Researcher: The target is an acyl carrier protein from a gammaproteobacterium, and the binder is a 66-residue minibinder.

Target sequence: MTDSQQIEQRIKRIIADKTKLDEADLHAGLNLEESGLDSFARIELILVIEEEFDIELSDSESANVATIADIVTLIAAKVGT

Starting binder: PSPLARARRERQIARFVLRYHAEAIRRTGNRERADEILAEMLKHFDGDPDAALQMFLRKMRELLNQ

Co-folded model of the target and the binder:
């Protein structure tokens, strides 16, 4: 399993825990806002991600997160450096 | 935790709190109460950031449930 695949699975688990979304329906291209993710849940998600992966996301980086793939790409770049 | 890890955690909490505060104002229109909650959080932040965060969240959720 690649690092990106491991990151993706961890993100899906976090989202499923924070929302009513079924983990089976969470895929890399899913747009989080269109799926019904509440704005406060999104803010909480960013904090959980920062904690889980021991990273910091700037306001511009967090604002540009639209899909699970966006999150995975951002995390991979941060933990790789 | 190390001093570097503590500093990172404090920055993470500060950014979270500011984002949450802004969204609570947008959602409720109640700037006065949101500002009061933020001010109280900031009074306790240096002493125990995680405890201050939990108090902030509890009060913000009360505000959102009005």
């Amino acid at each position: 399993m690649t690092d990106s695949q491991q990151i993706e699975q961890r993100i899906k688990r976090i989202i499923a825990d924070k929302t009513k979304l079924d983990e089976a329906d969470l895929h890399a291209g899913l747009n989080l806002e269109e799926s019904g993710l509440d704005s406060f849940a999104r803010i909480e998600l960013i904090l959980v991600i920062e904690e889980e992966f021991d990273i910091e996301l700037s306001d511009s980086e967090s604002a540009n997160v639209a899909t699970i793939a966006d999150i995975v790409t951002l995390i991979a770049a941060k933990v790789g450096t | 935790p190390s001093p570097l890890a503590r500093a990172r955690r404090e920055r993470q909490i500060a950014r979270f709190v500011l984002r949450y505060h802004a969204e609570a104002i947008r959602r409720t229109g109640n700037r006065e109460r949101a500002d009061e909650i933020l001010a109280e959080m900031l009074k306790h932040f240096d002493g125990d950031p995680d405890a201050a965060l939990q108090m902030f969240l509890r009060k913000m959720r009360e505000l959102l449930n009005q």

Where is the site?

Modeller: It spans target residues D38 to S62, where hydrophobic F40, I43 and L47 lie among acidic side chains. All structures and outcomes here are computed, not measured.

Researcher: Each variant is compared with the parent, the best design so far. In binder helix 1, Y20 packs on target F40, while R27 touches F40, hydrogen-bonds to S39 and pairs with D38. Does Y20I/R27E bind more tightly or more loosely?

Modeller: Far more loosely, by prediction, with no reliable pose. Losing an aromatic contact or placing an acid near target D38 could each be responsible.

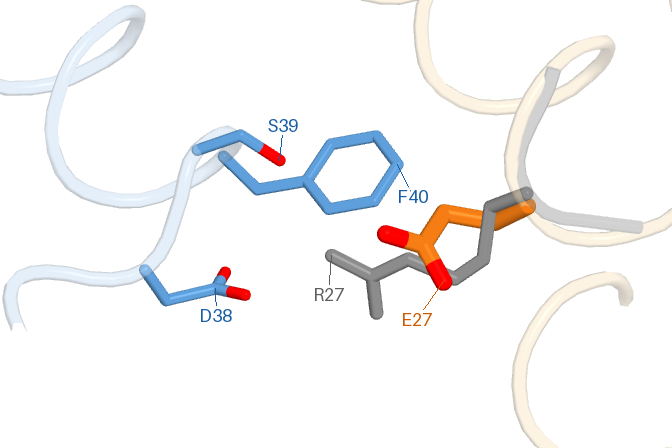
R27E overlaid on the parent's pose near target D38, S39 and F40, with the old side chain gray, the new one orange and target residues blue. Only one of the repeated predictions is pictured each time, with dashes for its possible hydrogen bonds; some don't hold up in repeat predictions, and the text doesn't count them.

Researcher: Binder L53, in helix 3, only grazes target L47. Does L53E strengthen binding?

Modeller: No, predicted binding gets much weaker, and no convincing pose emerges. So small a contact hardly explains that; the charge may disturb the binder's own packing.

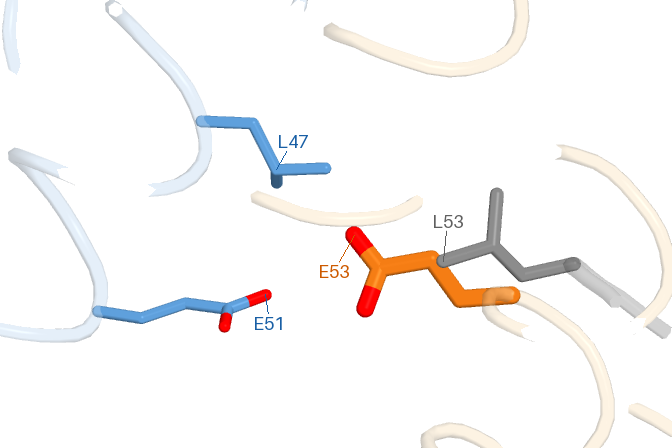
L53E beside target L47 and E51.

Researcher: Back in helix 1, binder F16 rests on target I43, E44 and L47. Does F16L raise, lower or preserve binding?

Modeller: It lowers predicted binding sharply, leaving the placement uncertain. Leucine probably cannot cover this patch as the broad ring does.

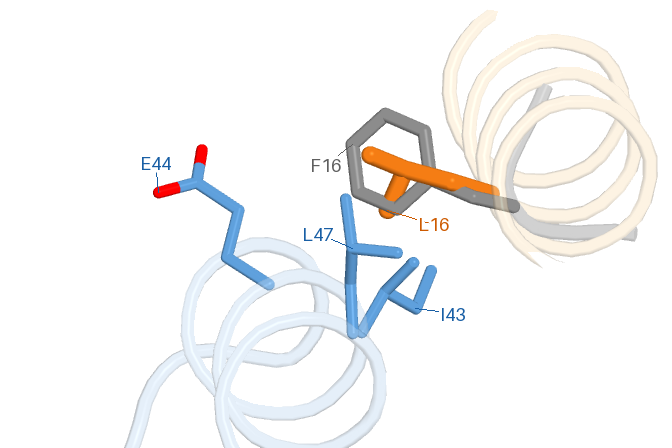
F16L overlaid on the parent's pose near target I43, E44 and L47.

Researcher: Binder R9 forms a salt bridge with target E51. E23 hydrogen-bonds to target S39 and packs on F40 and I43. Is R9E/E23R a worse binder?

Modeller: Yes, far worse in the prediction, without a dependable pose. E9 may repel target E51, but the two charge reversals cannot be separated.

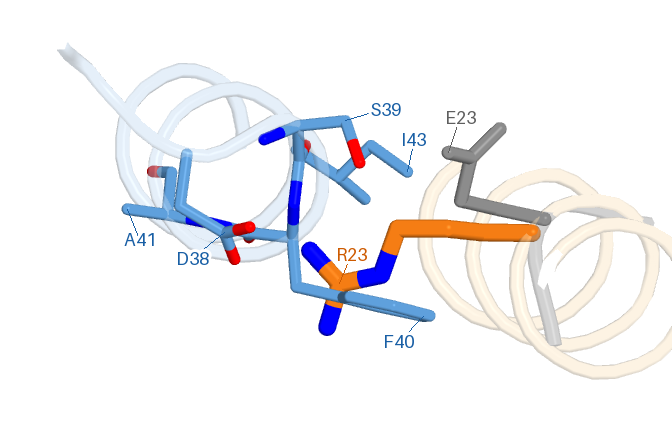
E23R overlaid on the parent's pose near target S39, F40 and I43.

Researcher: R9 also packs against target E51. Is binding tighter or looser with R9M alone?

Modeller: Much looser, as modelled, again with no settled pose. Methionine keeps a long chain but offers no good hydrogen-bond donor, suggesting that E51 needs a polar partner.

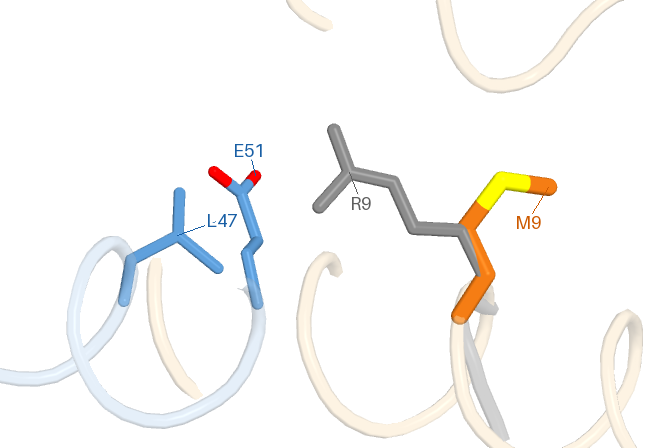
R9M overlaid on the parent's pose near target L47 and E51.

Researcher: Binder A24 touches target F40. Does A24V strengthen the hold?

Modeller: Yes, it strengthens predicted binding. Valine still meets F40, probably filling the space beside the ring better, and binder R15 gains a salt bridge to target E50. This variant becomes the parent.

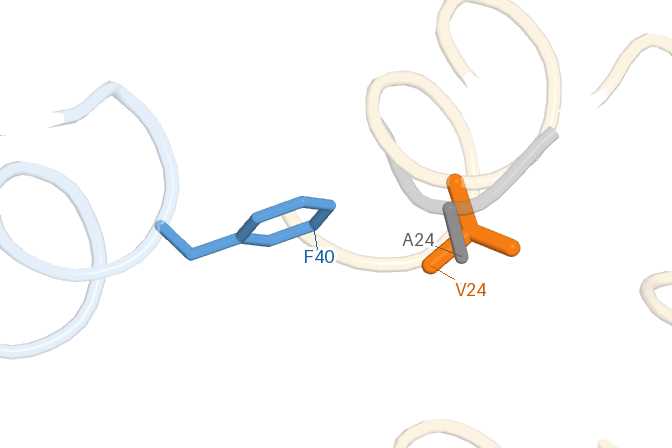
A24V beside target F40.

Researcher: Binder R15 now pairs with target E50 and E56, while R27 contacts S39 and F40. Does R15E/R27I raise, lower or preserve binding?

Modeller: It lowers computed binding greatly. E15 has no lasting target contact, I27 keeps only F40, and binder R8 stops packing on E56. An acid facing two target acids is a plausible cause, though I27 may contribute.

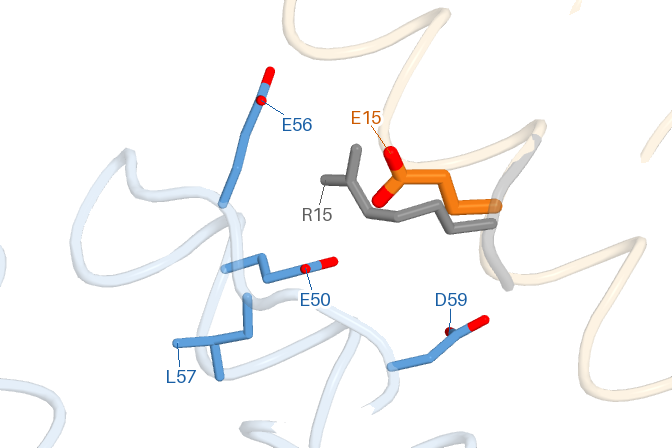
R15E near target E50, E56, L57 and D59.

Researcher: Binder A22 makes no consistent target contact. Is the binder worse after A22P?

Modeller: Yes, it is predicted to bind far worse, in a different pose. Proline makes no steady contact either, but it lacks a backbone NH and probably distorts helix 1.

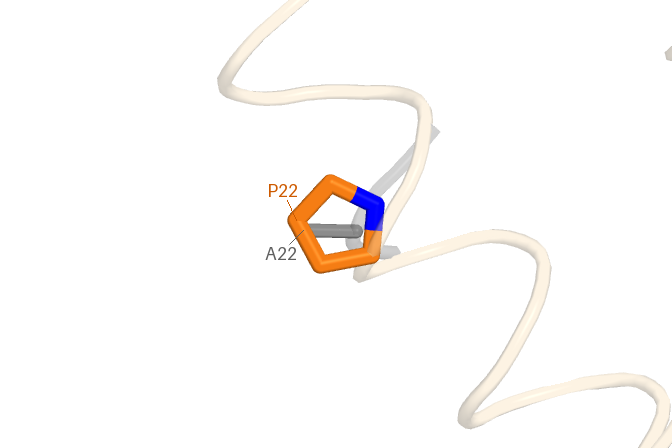
A22P, with the parent overlaid on the variant's pose and no target residue close enough to draw.

Researcher: Binder R19 packs on target I43, hydrogen-bonds to the L57 backbone and pairs with D59. Does R19L bind more tightly or more loosely?

Modeller: Far more loosely, the prediction says. Leucine retains only I43, while binder Q12 loses its bond to the E50 backbone and R15 its packing on E56. Hydrophobic contact alone seems insufficient here.

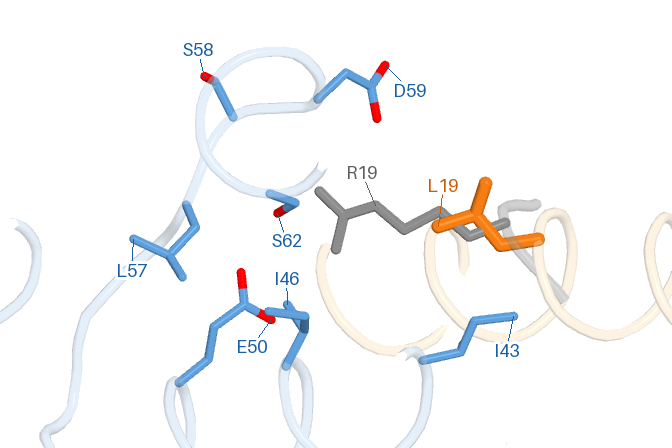
R19L near target I43, L57, D59 and S62.

Researcher: Binder L4 has no steady target contact. Q12 packs on target E50 and hydrogen-bonds to the E50 and I55 backbones. Does L4E/Q12N strengthen binding?

Modeller: Yes, predicted binding strengthens. N12 keeps the I55 bond and packs on E50 and E56, while binder R8 gains I55 packing and a bond to the D54 backbone. The shorter amide may let this target loop settle closer. E4 has no steady contact, but its contribution cannot be excluded. Both replacements join A24V in the parent.

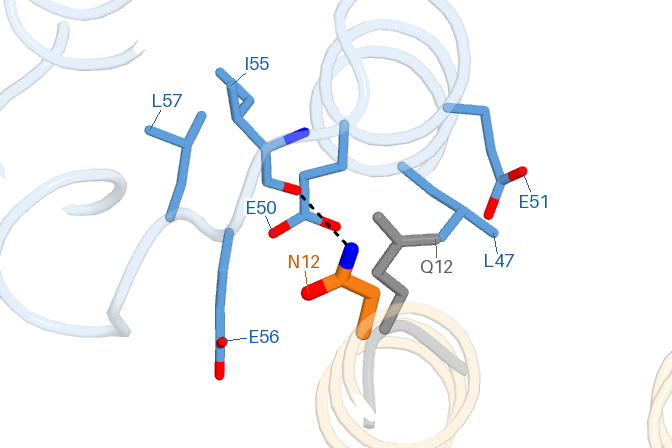
Q12N near target E50, I55 and E56.

Researcher: In this parent, R19 packs on target I43 and hydrogen-bonds to S62. Does R19F raise, lower or preserve binding?

Modeller: It lowers predicted binding, even though binder R15 gains a salt bridge to target D59. The ring packs on I43 and D59 but, like leucine, lacks the positive, polar tip this acidic area seems to favor.

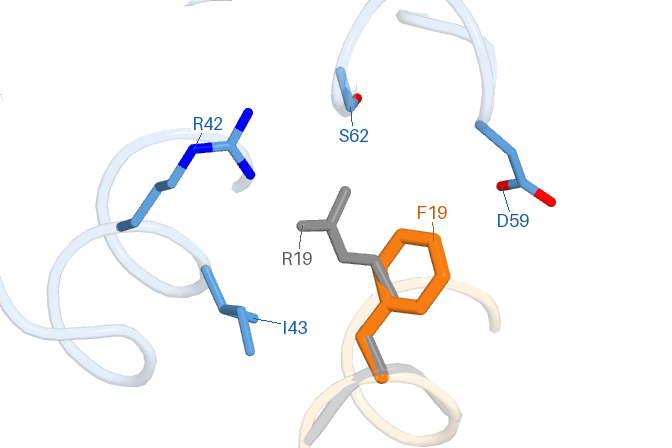
R19F near target I43, D59 and S62.

Researcher: Binder E23 and R27 both hydrogen-bond to target S39 and pack on F40, and E23 also reaches I43. Is E23R/R27L a worse binder?

Modeller: Yes, it is expected to bind worse. R23 keeps S39 and F40 but leaves I43, and L27 retains only F40. Either loss could matter.

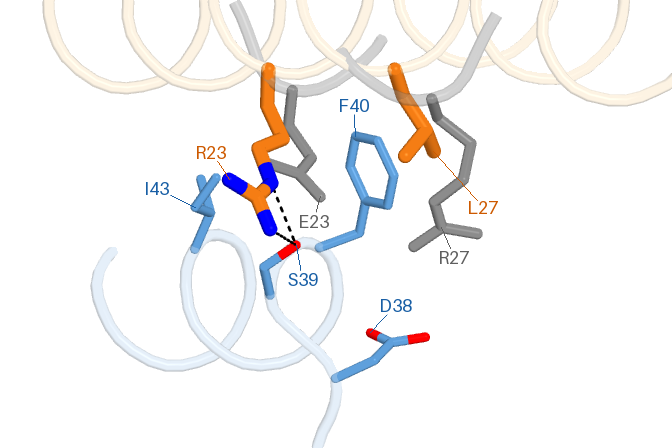
E23R/R27L near target D38, S39, F40 and I43.

Researcher: Binder N12 sits against target E50 and E56, bonded to the I55 backbone. Is binding tighter or looser with N12K?

Modeller: Looser, by prediction. Lysine gains a salt bridge to D54 and a bond to the E50 backbone but gives up the I55 bond. Binder R8 loses its D54 backbone bond and its packing on D54 and I55, so the longer chain may displace it.

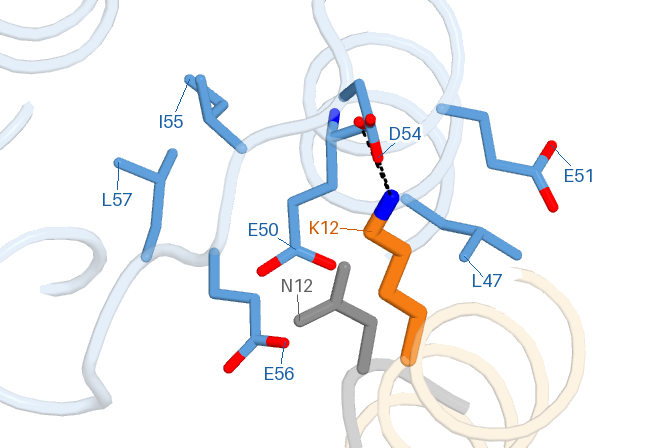
N12K near target E50, D54, I55 and E56.

Researcher: Does N12Y, replacing that same amide against the target loop, strengthen binding?

Modeller: No, modelled binding gets much weaker. Tyrosine keeps the I55 bond, adds one to D54 and reaches E51, and binder R19 pairs with E50. Yet R8 loses its D54 backbone bond and its packing on I55 and E56. The bulk probably costs more than the new contacts return.

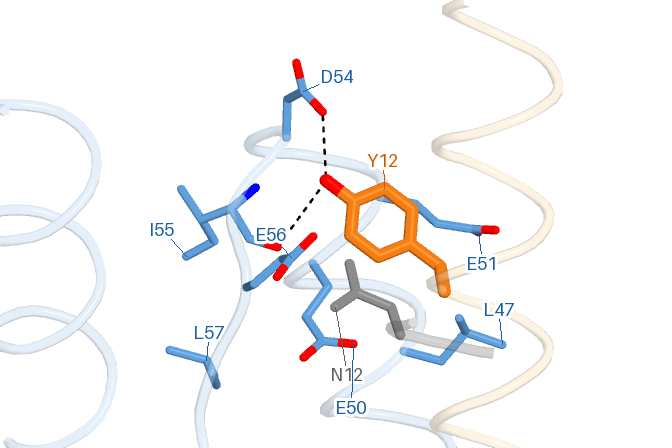
N12Y near target E50, E51, D54 and I55.

Researcher: Binder R19 contacts target I43 and S62, and E23 contacts S39, F40 and I43. Does R19K/E23L raise, lower or preserve binding?

Modeller: It roughly preserves predicted binding, and the parent stays. K19 keeps I43 and pairs with D59. L23 keeps all the packing of E23, and binder Y20 gains I43. Both hydrogen bonds to target S39 disappear, so they seem dispensable in this combination.

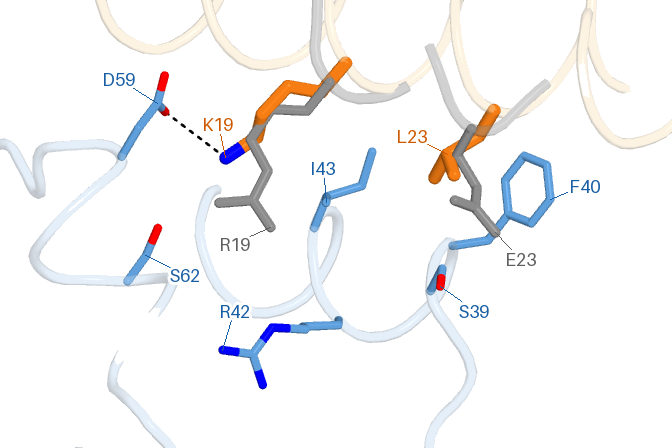
R19K/E23L near target S39, F40, I43 and D59.

Researcher: Return to binder N12, with its E50 and E56 packing and I55 backbone bond on the target. Is the binder worse after N12H?

Modeller: Yes, far worse in the computation. Histidine keeps those contacts and adds E51, but binder R8 loses its packing on I55, and both R8 and R15 lose theirs on E56. Again, a larger side chain appears to unsettle its neighbors.

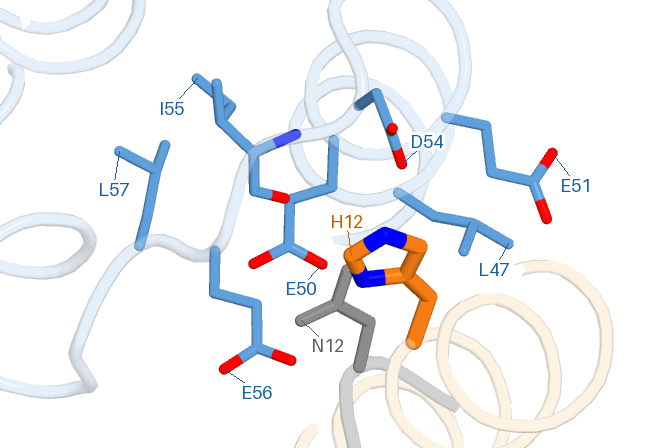
N12H near target E50, E51, I55 and E56.

Researcher: Does R19K alone, at the position touching target I43 and S62, bind more tightly or more loosely?

Modeller: Neither; it is predicted to bind about as well, so R19 stays. Lysine keeps only I43, and binder R15 shifts its packing from E56 to D59. Positive charge probably matters more than the S62 bond. The comparison also suggests that E23L changes little alongside K19.

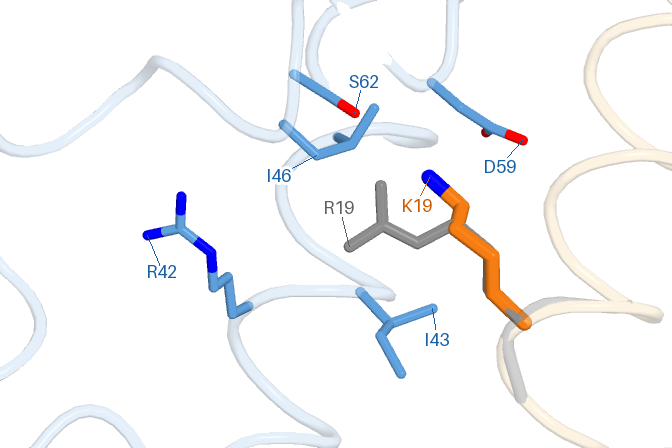
R19K near target I43, D59 and S62.

Researcher: Binder R9 still packs and pairs with target E51. Does R9H strengthen binding?

Modeller: No, predicted binding stays roughly where it was, and the parent is kept. Histidine packs on E51 and hydrogen-bonds to it, and binder N12 adds another bond there. A polar partner apparently suffices, although methionine was judged in an earlier parent.

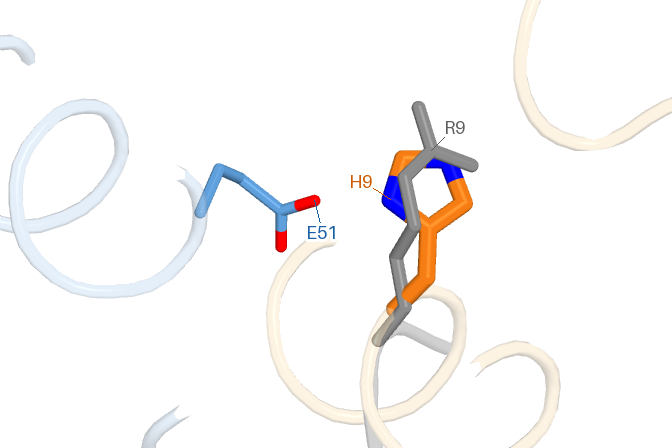
R9H beside target E51.

Researcher: Which design is best overall?

Modeller: The L4E/Q12N/A24V variant, which has a confidently modelled interface and is predicted to bind far better than the starting binder.

Its sequence: PSPEARARRERNIARFVLRYHAEVIRRTGNRERADEILAEMLKHFDGDPDAALQMFLRKMRELLNQ

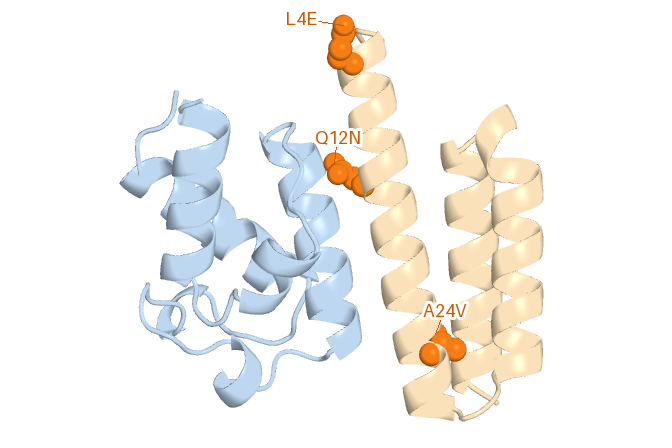
The final complex, with the target pale blue, the binder pale orange and side chains that differ from the start as orange spheres.

Researcher: What does this target want from a binder?

Modeller: The predictions favor an unbroken helix 1 with a hydrophobic middle. Binder F16 covers target I43 and L47, and V24 joins Y20, R27 and L64 around F40. Position 23 packs there too, as glutamate or, alongside K19, leucine.

Toward the target's acids, they favor arginine or lysine at binder position 19, arginine or histidine at 9, and a compact asparagine at 12. Binder R8, R11, R15 and R61 supply further salt bridges, though none is replaced alone.

They disfavor leucine at 16, hydrophobic replacements at 9 and 19, long or bulky ones at 12, proline at 22 and glutamate at 53. Acids facing the target's acids also look unfavorable, though that evidence comes from paired replacements.